# Fitting a nanobody to a four-helix bundle

A phenylalanine projects from a helix near the N-terminus of the target, a four-helix bundle protein, placing an aromatic ring among charged neighbours. This tutorial follows single edits to a nanobody designed against that surface.

Target sequence: MQNEKEKFKKDFIKRLISFSLRTLDFCKIDTKDRRLWVVINQLIRSATSIGANVVEAKSSSSRRDYIKFFEIALKSANETKYWLILIKELVSDKNKAEELLAEVDEISKIIGSSVLTLKGKK

Starting nanobody: EVQLVESGGGLVQPGGSLTLSCAASGFILDLNVAAWYRQAPGKKRELVAAIFDNGGTLYMDSVKGRFTISRDNAKNSVYLQMNSLRAEDTAVYYCARARHVMSDDASWGQGTLVTVSS

Predicted starting complex, target first:
Amino acid sequence: MQNEKEKFKKDFIKRLISFSLRTLDFCKIDTKDRRLWVVINQLIRSATSIGANVVEAKSSSSRRDYIKFFEIALKSANETKYWLILIKELVSDKNKAEELLAEVDEISKIIGSSVLTLKGKK
Amino acid sequence: EVQLVESGGGLVQPGGSLTLSCAASGFILDLNVAAWYRQAPGKKRELVAAIFDNGGTLYMDSVKGRFTISRDNAKNSVYLQMNSLRAEDTAVYYCARARHVMSDDASWGQGTLVTVSS
Repeated sequence: MQNEKEKFKKDFIKRLISFSLRTLDFCKIDTKDRRLWVVINQLIRSATSIGANVVEAKSSSSRRDYIKFFEIALKSANETKYWLILIKELVSDKNKAEELLAEVDEISKIIGSSVLTLKGKK
Repeated sequence: EVQLVESGGGLVQPGGSLTLSCAASGFILDLNVAAWYRQAPGKKRELVAAIFDNGGTLYMDSVKGRFTISRDNAKNSVYLQMNSLRAEDTAVYYCARARHVMSDDASWGQGTLVTVSS
């Protein structure tokens, strides 16, 4: 067990992994619609990129690089919202897409708050 | 340094409600994340809910829809409204404050006991 100081960081990373896995599961759509294939591929890339970049920030050697990886994660979260909006219009079961949209919206707020804090002179 | 004081814990029946409060004193500038954790006997401490300065929130799955985290910046206070309480919610609840979501260093309160018993 890691000490309690790092618990908050670990819980957030677990949430990002869970989001990625839920998105991958959602993307098991069996379809011959080539439009849907394109959107699914883009959604997978952007959704999994969120957590990947937050993890990359942990390994950063400078504050500037740390912030840069968080900014890329934020950009990826916003991109994921767009792909989920598109895929929601292309699928019959809109409820799962709406759940993922709500989750990534919260994730983007969390990352956005952290980017602003990290850029401050505090 | 910041000091955090929780209150509002107690004994409640299943289905009942409680509001936990966490008052911060001391230097709290740039502590933009506030959170509630809980620890049940024999279990590891787990995140329950967090709130950020821009209104972003995070809830564990088992409390989503039943618990609501909120903050009052004028009073330097954070609240956890707990509705539809279950026996599994019995735990010591801890308030935490940190600079951002990936901070290595968080401030913790002493905890307040919530017991849900039929």

Every structure and binding change here is a computer prediction, not an experimental observation. Numbering is sequential along each chain rather than by an antibody scheme.

Initially, the binder's Val33, Ala35, Tyr37 and Val101 surround that ring, target Phe8. Of the three binding loops, CDR1 reaches target Thr117 and Lys122, CDR2 lies along target Glu106 to Ser113, and CDR3 spans several helices. Each variant is compared with its parent, the best design so far.

## Aspartate 30 to tryptophan

In CDR1, Asp30 rests against target Lys122. What happens with tryptophan in its place?

The edit is predicted to be deleterious. The variant cannot be placed reliably on the target, so its contacts offer no explanation, though losing an acid near a lysine may matter.

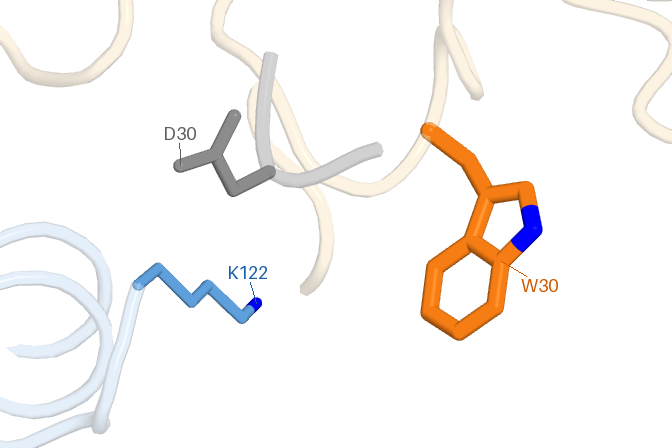
Aspartate 30 to tryptophan near target Lys122, overlaid on the parent's pose, with the old side chain gray, the new one orange and target residues blue. Throughout, dashed lines are the polar contacts of just the one model drawn; the text counts only contacts that most of the models share.

## Threonine 57 to glutamate

Thr57 in CDR2 hydrogen-bonds to target Glu106 through both backbone and side chain. How does glutamate compare?

Predicted binding is about the same, and the parent stays. Glu57 only grazes Glu106, while binder Ala96 and Ala98 meet target Phe8 and binder Val101 gains a backbone hydrogen bond to target Lys9. These gains may offset the lost bonds.

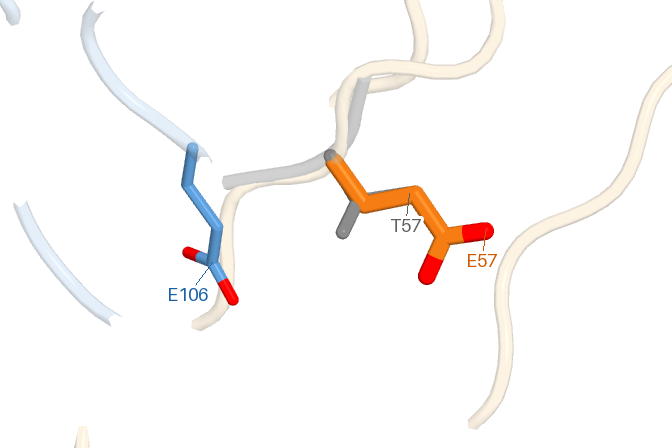
Threonine 57 to glutamate, with target Glu106.

## Arginine 99 to proline

Arg99 in CDR3 lies against target Thr117. What does proline do here?

It is expected to reduce affinity. No trustworthy pose emerges, but proline restricts the backbone and removes its amide hydrogen, so a distorted loop is plausible.

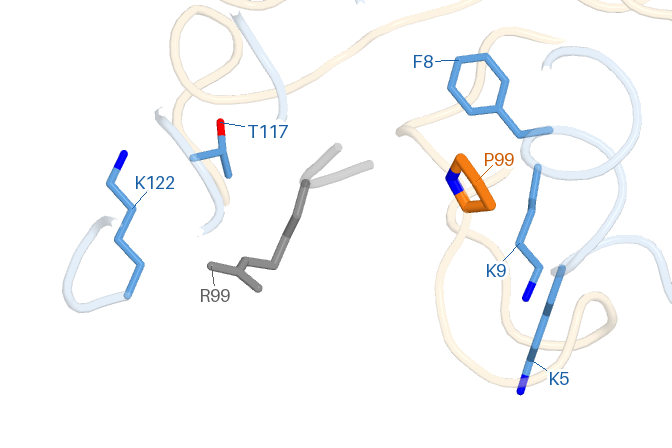
Arginine 99 to proline, overlaid on the parent's pose, with target Lys5, Phe8, Lys9, Thr117 and Lys122.

## Glycine 56 to alanine

Gly56 in CDR2 just brushes target Glu106 and Lys109. What follows from adding alanine's methyl group?

Predicted binding is stronger, and this variant becomes the parent. Ala56 settles against Lys109, whose hydrocarbon stem probably suits a small nonpolar partner. Binder Ala96 and Ala98 also meet target Phe8, and binder Met102 reaches target Phe12, although binder Phe52 leaves target Ser113.

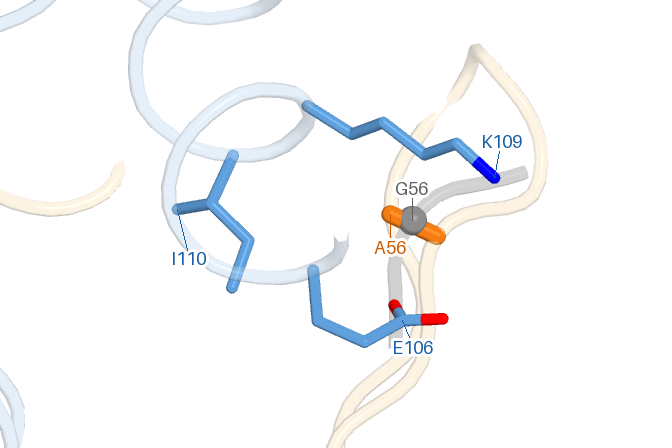
Glycine 56 to alanine, with target Glu106, Lys109 and Ile110.

## Aspartate 105 to glutamate

Asp105 in CDR3 has only marginal contact with target Lys5. Does the longer glutamate behave differently?

The edit is predicted to be neutral and is not kept. Glu105 remains at the fringe of Lys5, and binder Leu58 loses contact with target Ile110. An unchanged charge in a loosely engaged position probably makes little difference.

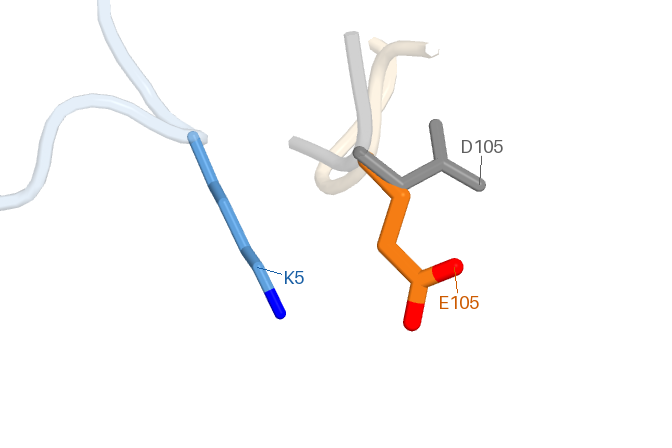
Aspartate 105 to glutamate, with target Lys5.

## Leucine 58 to methionine

Leu58 in CDR2 touches target Arg15 and Ile110. How does an unbranched methionine fare?

It is expected to enhance affinity and is carried forward. Met58 keeps both partners and adds target Asp11 and Phe12, while the backbone of binder Thr57 gains a hydrogen bond to Arg15. The longer, flexible chain seems to fit better between the two target helices.

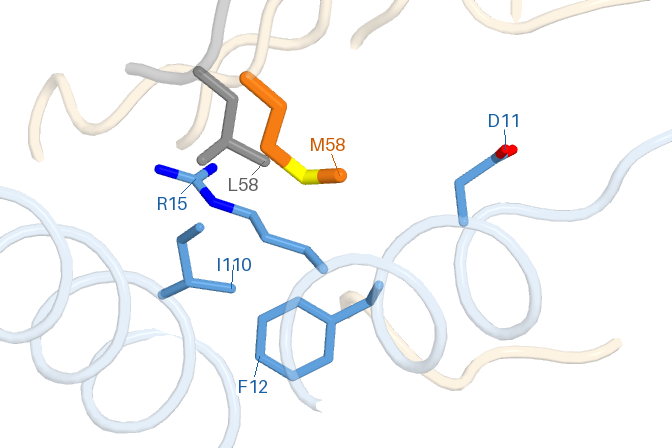
Leucine 58 to methionine, with target Asp11, Phe12, Arg15 and Ile110.

## Aspartate 53 to tryptophan

Asp53 in CDR2 forms a hydrogen bond with target Ser113. What if it becomes tryptophan?

Predicted binding is weaker. Trp53 still bonds to Ser113 and lies against it and target Leu116 and Lys122. However, binder Tyr37 loses a hydrogen bond to the backbone of target Phe8, and binder Met58 leaves target Asp11. Accommodating the ring may disturb the interface elsewhere.

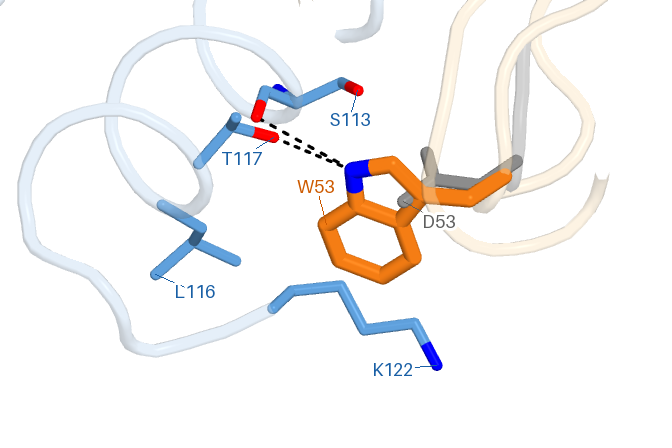
Aspartate 53 to tryptophan, with target Ser113, Leu116, Thr117 and Lys122.

## Valine 33 to isoleucine

Val33 in CDR1 sits against target Phe8. What is the effect of isoleucine, one carbon larger?

This edit is expected to hurt. Ile33 still touches Phe8, but binder Asn32 loses its hydrogen bond to target Thr117, and binder Val101 trades target Ile110 for Phe70. The extra bulk finds no new partner and may displace its neighbours.

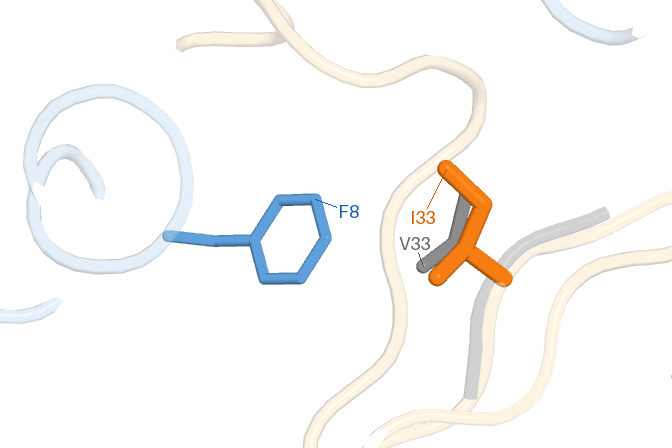
Valine 33 to isoleucine, with target Phe8.

## Arginine 99 to threonine

In the current parent, binder Arg99 lies near another positive charge, target Arg63. What comes of using threonine?

Expected affinity hardly moves, so arginine stays. Thr99 skims target Thr117 and removes the charge pairing. Contacts elsewhere shift both ways: binder Met102 gains target Phe12, for example, while binder Val101 loses its backbone bond to target Ser114. The effects may cancel.

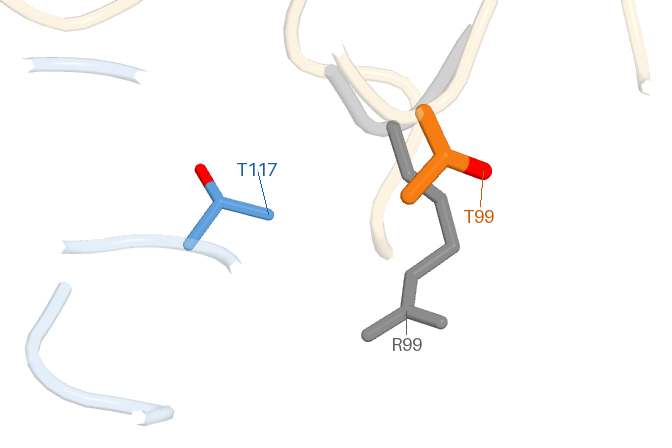
Arginine 99 to threonine, with target Thr117.

## Aspartate 104 to proline

Asp104 in CDR3 makes a salt bridge with target Lys9. How does the design respond to proline?

The substitution is predicted to be deleterious. Pro104 makes only glancing contact with target Lys5, Glu6 and Lys9. Losing the charge pair is the likely cost, perhaps compounded by a constrained backbone.

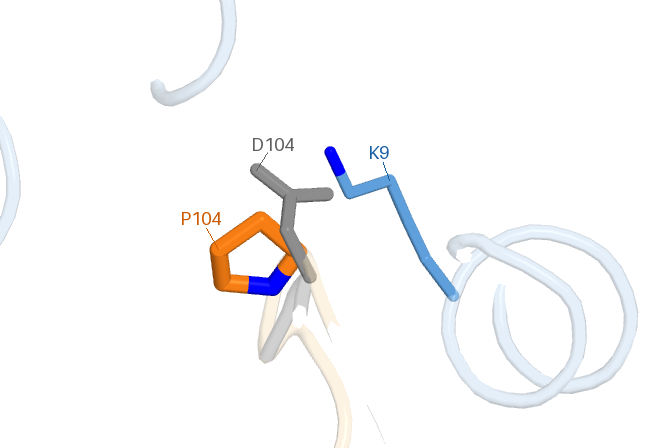
Aspartate 104 to proline, with target Lys9.

## Histidine 100 to aspartate

His100 in CDR3 contacts target Tyr66, Ser114, Thr117 and Leu118. What does aspartate do among them?

It is expected to reduce affinity. Asp100 scarcely reaches Tyr66, Ser114 and Leu118. Binder Asp53 and Val101 lose their hydrogen bonds to target serines, although binder Asn32 gains one. A short, charged group probably cannot cover this partly nonpolar patch as a ring does.

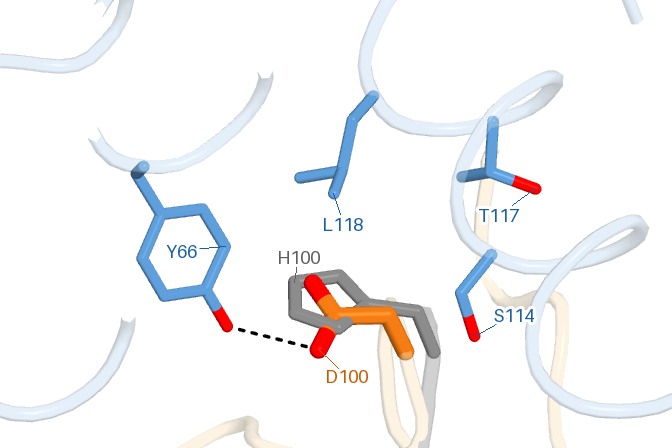
Histidine 100 to aspartate, with target Tyr66, Ser114, Thr117 and Leu118.

## Asparagine 54 to glutamate

Asn54 in CDR2 hydrogen-bonds to the backbone of target Lys109. Where does a change to glutamate lead?

The variant has weaker predicted binding. Glu54 instead touches and bonds to target Ser113, while binder Asp53 loses its own bond there. Glutamate lacks the amide that can donate to a backbone carbonyl, and the adjacent acids may compete for one serine.

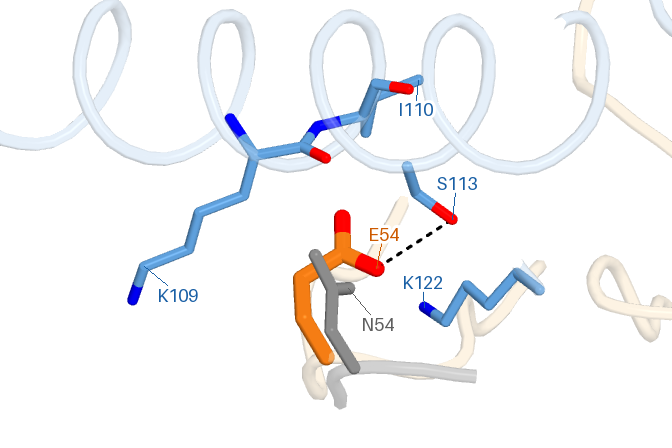
Asparagine 54 to glutamate, with target Lys109, Ile110, Ser113 and Lys122.

## Methionine 102 to phenylalanine

Met102 in CDR3 lies among target Lys9, Ile13, Val54 and Phe70. How does phenylalanine suit this largely nonpolar pocket?

The swap is expected to hurt. Phe102 keeps Val54 and Phe70 but exchanges the others for target Phe12, Ile111 and Ser114. Binder Asn32, Tyr37 and Thr57 all lose hydrogen bonds, suggesting that the rigid ring fits only by shifting the nanobody.

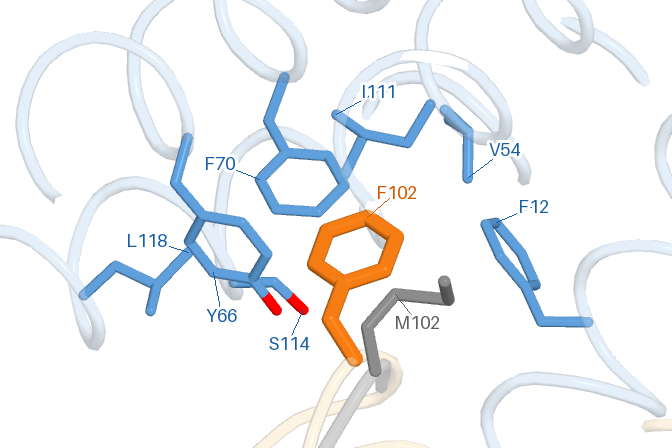
Methionine 102 to phenylalanine, with target Phe12, Val54, Phe70, Ile111 and Ser114 among the residues drawn.

## Alanine 96 to tyrosine

Ala96, at the base of CDR3, is just within reach of target Phe8. What does tyrosine bring?

The result is predicted to be neutral, leaving the parent unchanged. Tyr96 meets Phe8, as do binder Phe52 and Val101. Against that, binder Met58 loses target Asp11 and Ile110, and binder Asn32 loses its bond to target Thr117. Contact appears merely redistributed.

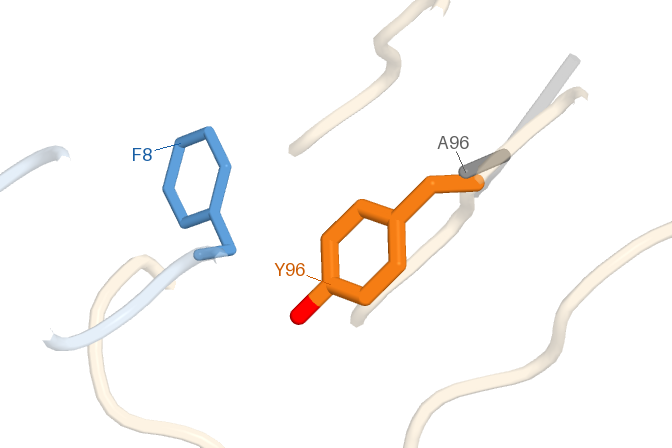
Alanine 96 to tyrosine, with target Phe8.

## Alanine 98 to leucine

Ala98 in CDR3 rests on target Phe8. What happens when it grows to leucine?

The edit is predicted to be beneficial and joins the parent. Leu98 stays on Phe8, and binder Leu47 and Ala50 now touch the ring, while binder Ala35 leaves it and Tyr37 loses its bond to that residue's backbone. Binder Arg99 also regains target Thr117. Leucine probably completes a snugger nonpolar enclosure for the ring.

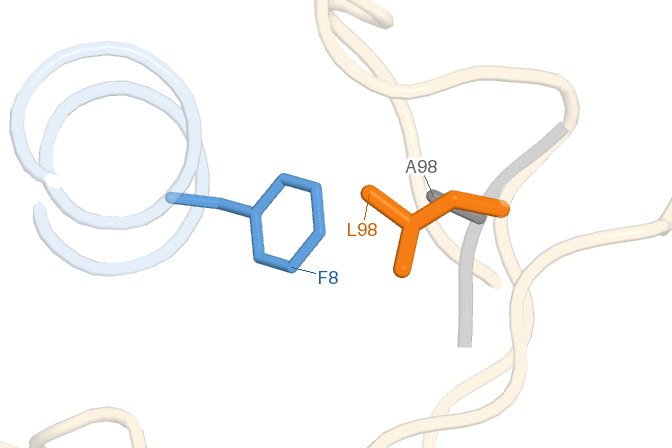
Alanine 98 to leucine, with target Phe8.

## Methionine 58 to leucine

Binder Met58 now touches target Phe8, Asp11, Phe12 and Ile110. How does leucine perform in this setting?

Predicted binding is far weaker. Leu58 retains only Phe8, and among other shifts binder Met102 loses target Ile13. Together with the earlier edit here, this suggests that methionine's reach and flexibility let it bridge the two helices more fully.

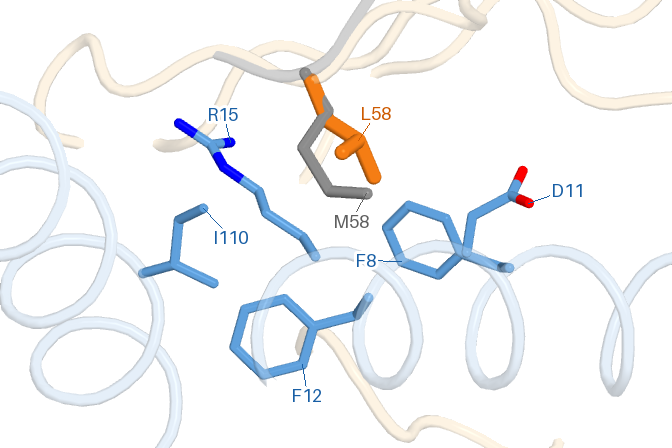
Methionine 58 to leucine, with target Phe8, Asp11, Phe12, Arg15 and Ile110.

## Aspartate 30 to glutamine

In this parent, binder Asp30 only brushes target Thr117. Does switching to glutamine matter?

The edit is expected to reduce affinity. Gln30 finds no lasting partner. Binder Asn32 loses its bond to Thr117 and binder Leu47 leaves target Asp11, though binder His100 gains contact with Thr117. Since tryptophan is also predicted to hurt here, aspartate's charge or its influence on loop shape may matter, but the contacts do not settle it.

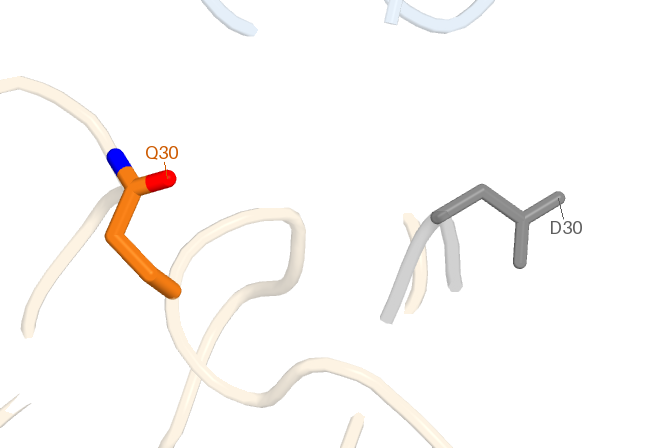
Aspartate 30 to glutamine, with the parent overlaid on the new pose and no target residue near enough to draw.

## Alanine 106 to phenylalanine

The binder's Ala106, in CDR3, has no consistent contact with the target. What changes with phenylalanine?

Predicted affinity stays roughly level, and the edit is set aside. Phe106 reaches target Lys5 and Phe8, but binder Val33 leaves Phe8, and binder Asn32 and Leu47 lose target Thr117 and Asp11, respectively. The new contacts may simply replace old ones.

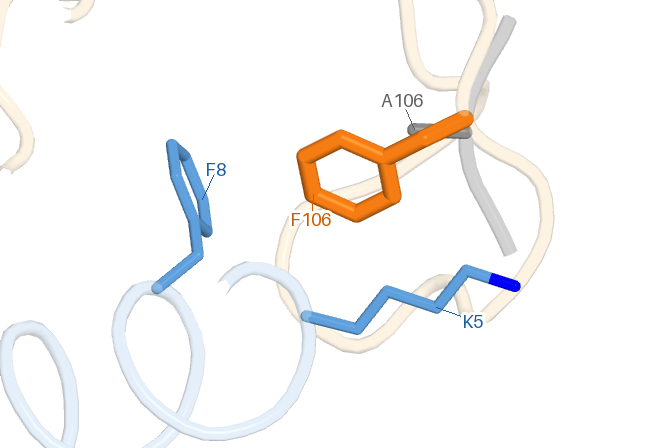
Alanine 106 to phenylalanine, with target Lys5 and Phe8.

## The resulting design

The best design carries glycine 56 to alanine, leucine 58 to methionine and alanine 98 to leucine. Its predicted binding is far stronger than that of the starting nanobody, with moderate confidence in the modelled interface.

Final nanobody: EVQLVESGGGLVQPGGSLTLSCAASGFILDLNVAAWYRQAPGKKRELVAAIFDNGATMYMDSVKGRFTISRDNAKNSVYLQMNSLRAEDTAVYYCARLRHVMSDDASWGQGTLVTVSS

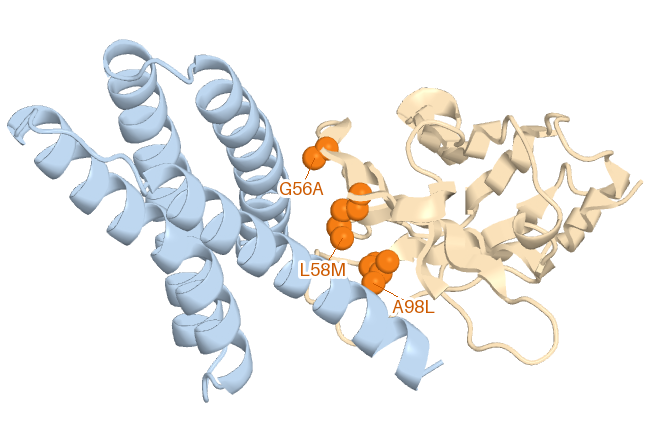
The whole final complex, with the target pale blue, the binder pale orange and side chains that differ from the start as orange spheres.

## What this target wants from a binder

The predictions favor a fitted, aliphatic enclosure for target Phe8, formed by binder Val33, Leu47, Ala50, Met58, Leu98 and Val101. The clearest preference is for methionine over leucine at binder position 58, where it reaches target Phe12 and Ile110. Flexible methionine is also preferred to phenylalanine at binder position 102, beside target Ile13, Val54 and Phe70. Binder His100 supplies a ring against target Tyr66 and Leu118, and binder Ala56 a methyl group against target Lys109.

Around this core, the predictions favor short polar side chains on the binder: Asp53 for target Ser113, Asn54 for the backbone of target Lys109, and Asp104 for target Lys9. They also favor keeping binder Asp30, for less clear reasons. Binder positions 57, 96, 99, 105 and 106 each tolerate a replacement without predicted gain.

The binder edits to avoid are proline at 99 or 104, aspartate at 100, glutamate at 54, and extra bulk at 30, 33, 53 or 102. No added aromatic ring improves predicted binding, even where it touches more of the target. The predictions instead favor modest nonpolar extensions that fill the available space while leaving most of the surrounding interface in place.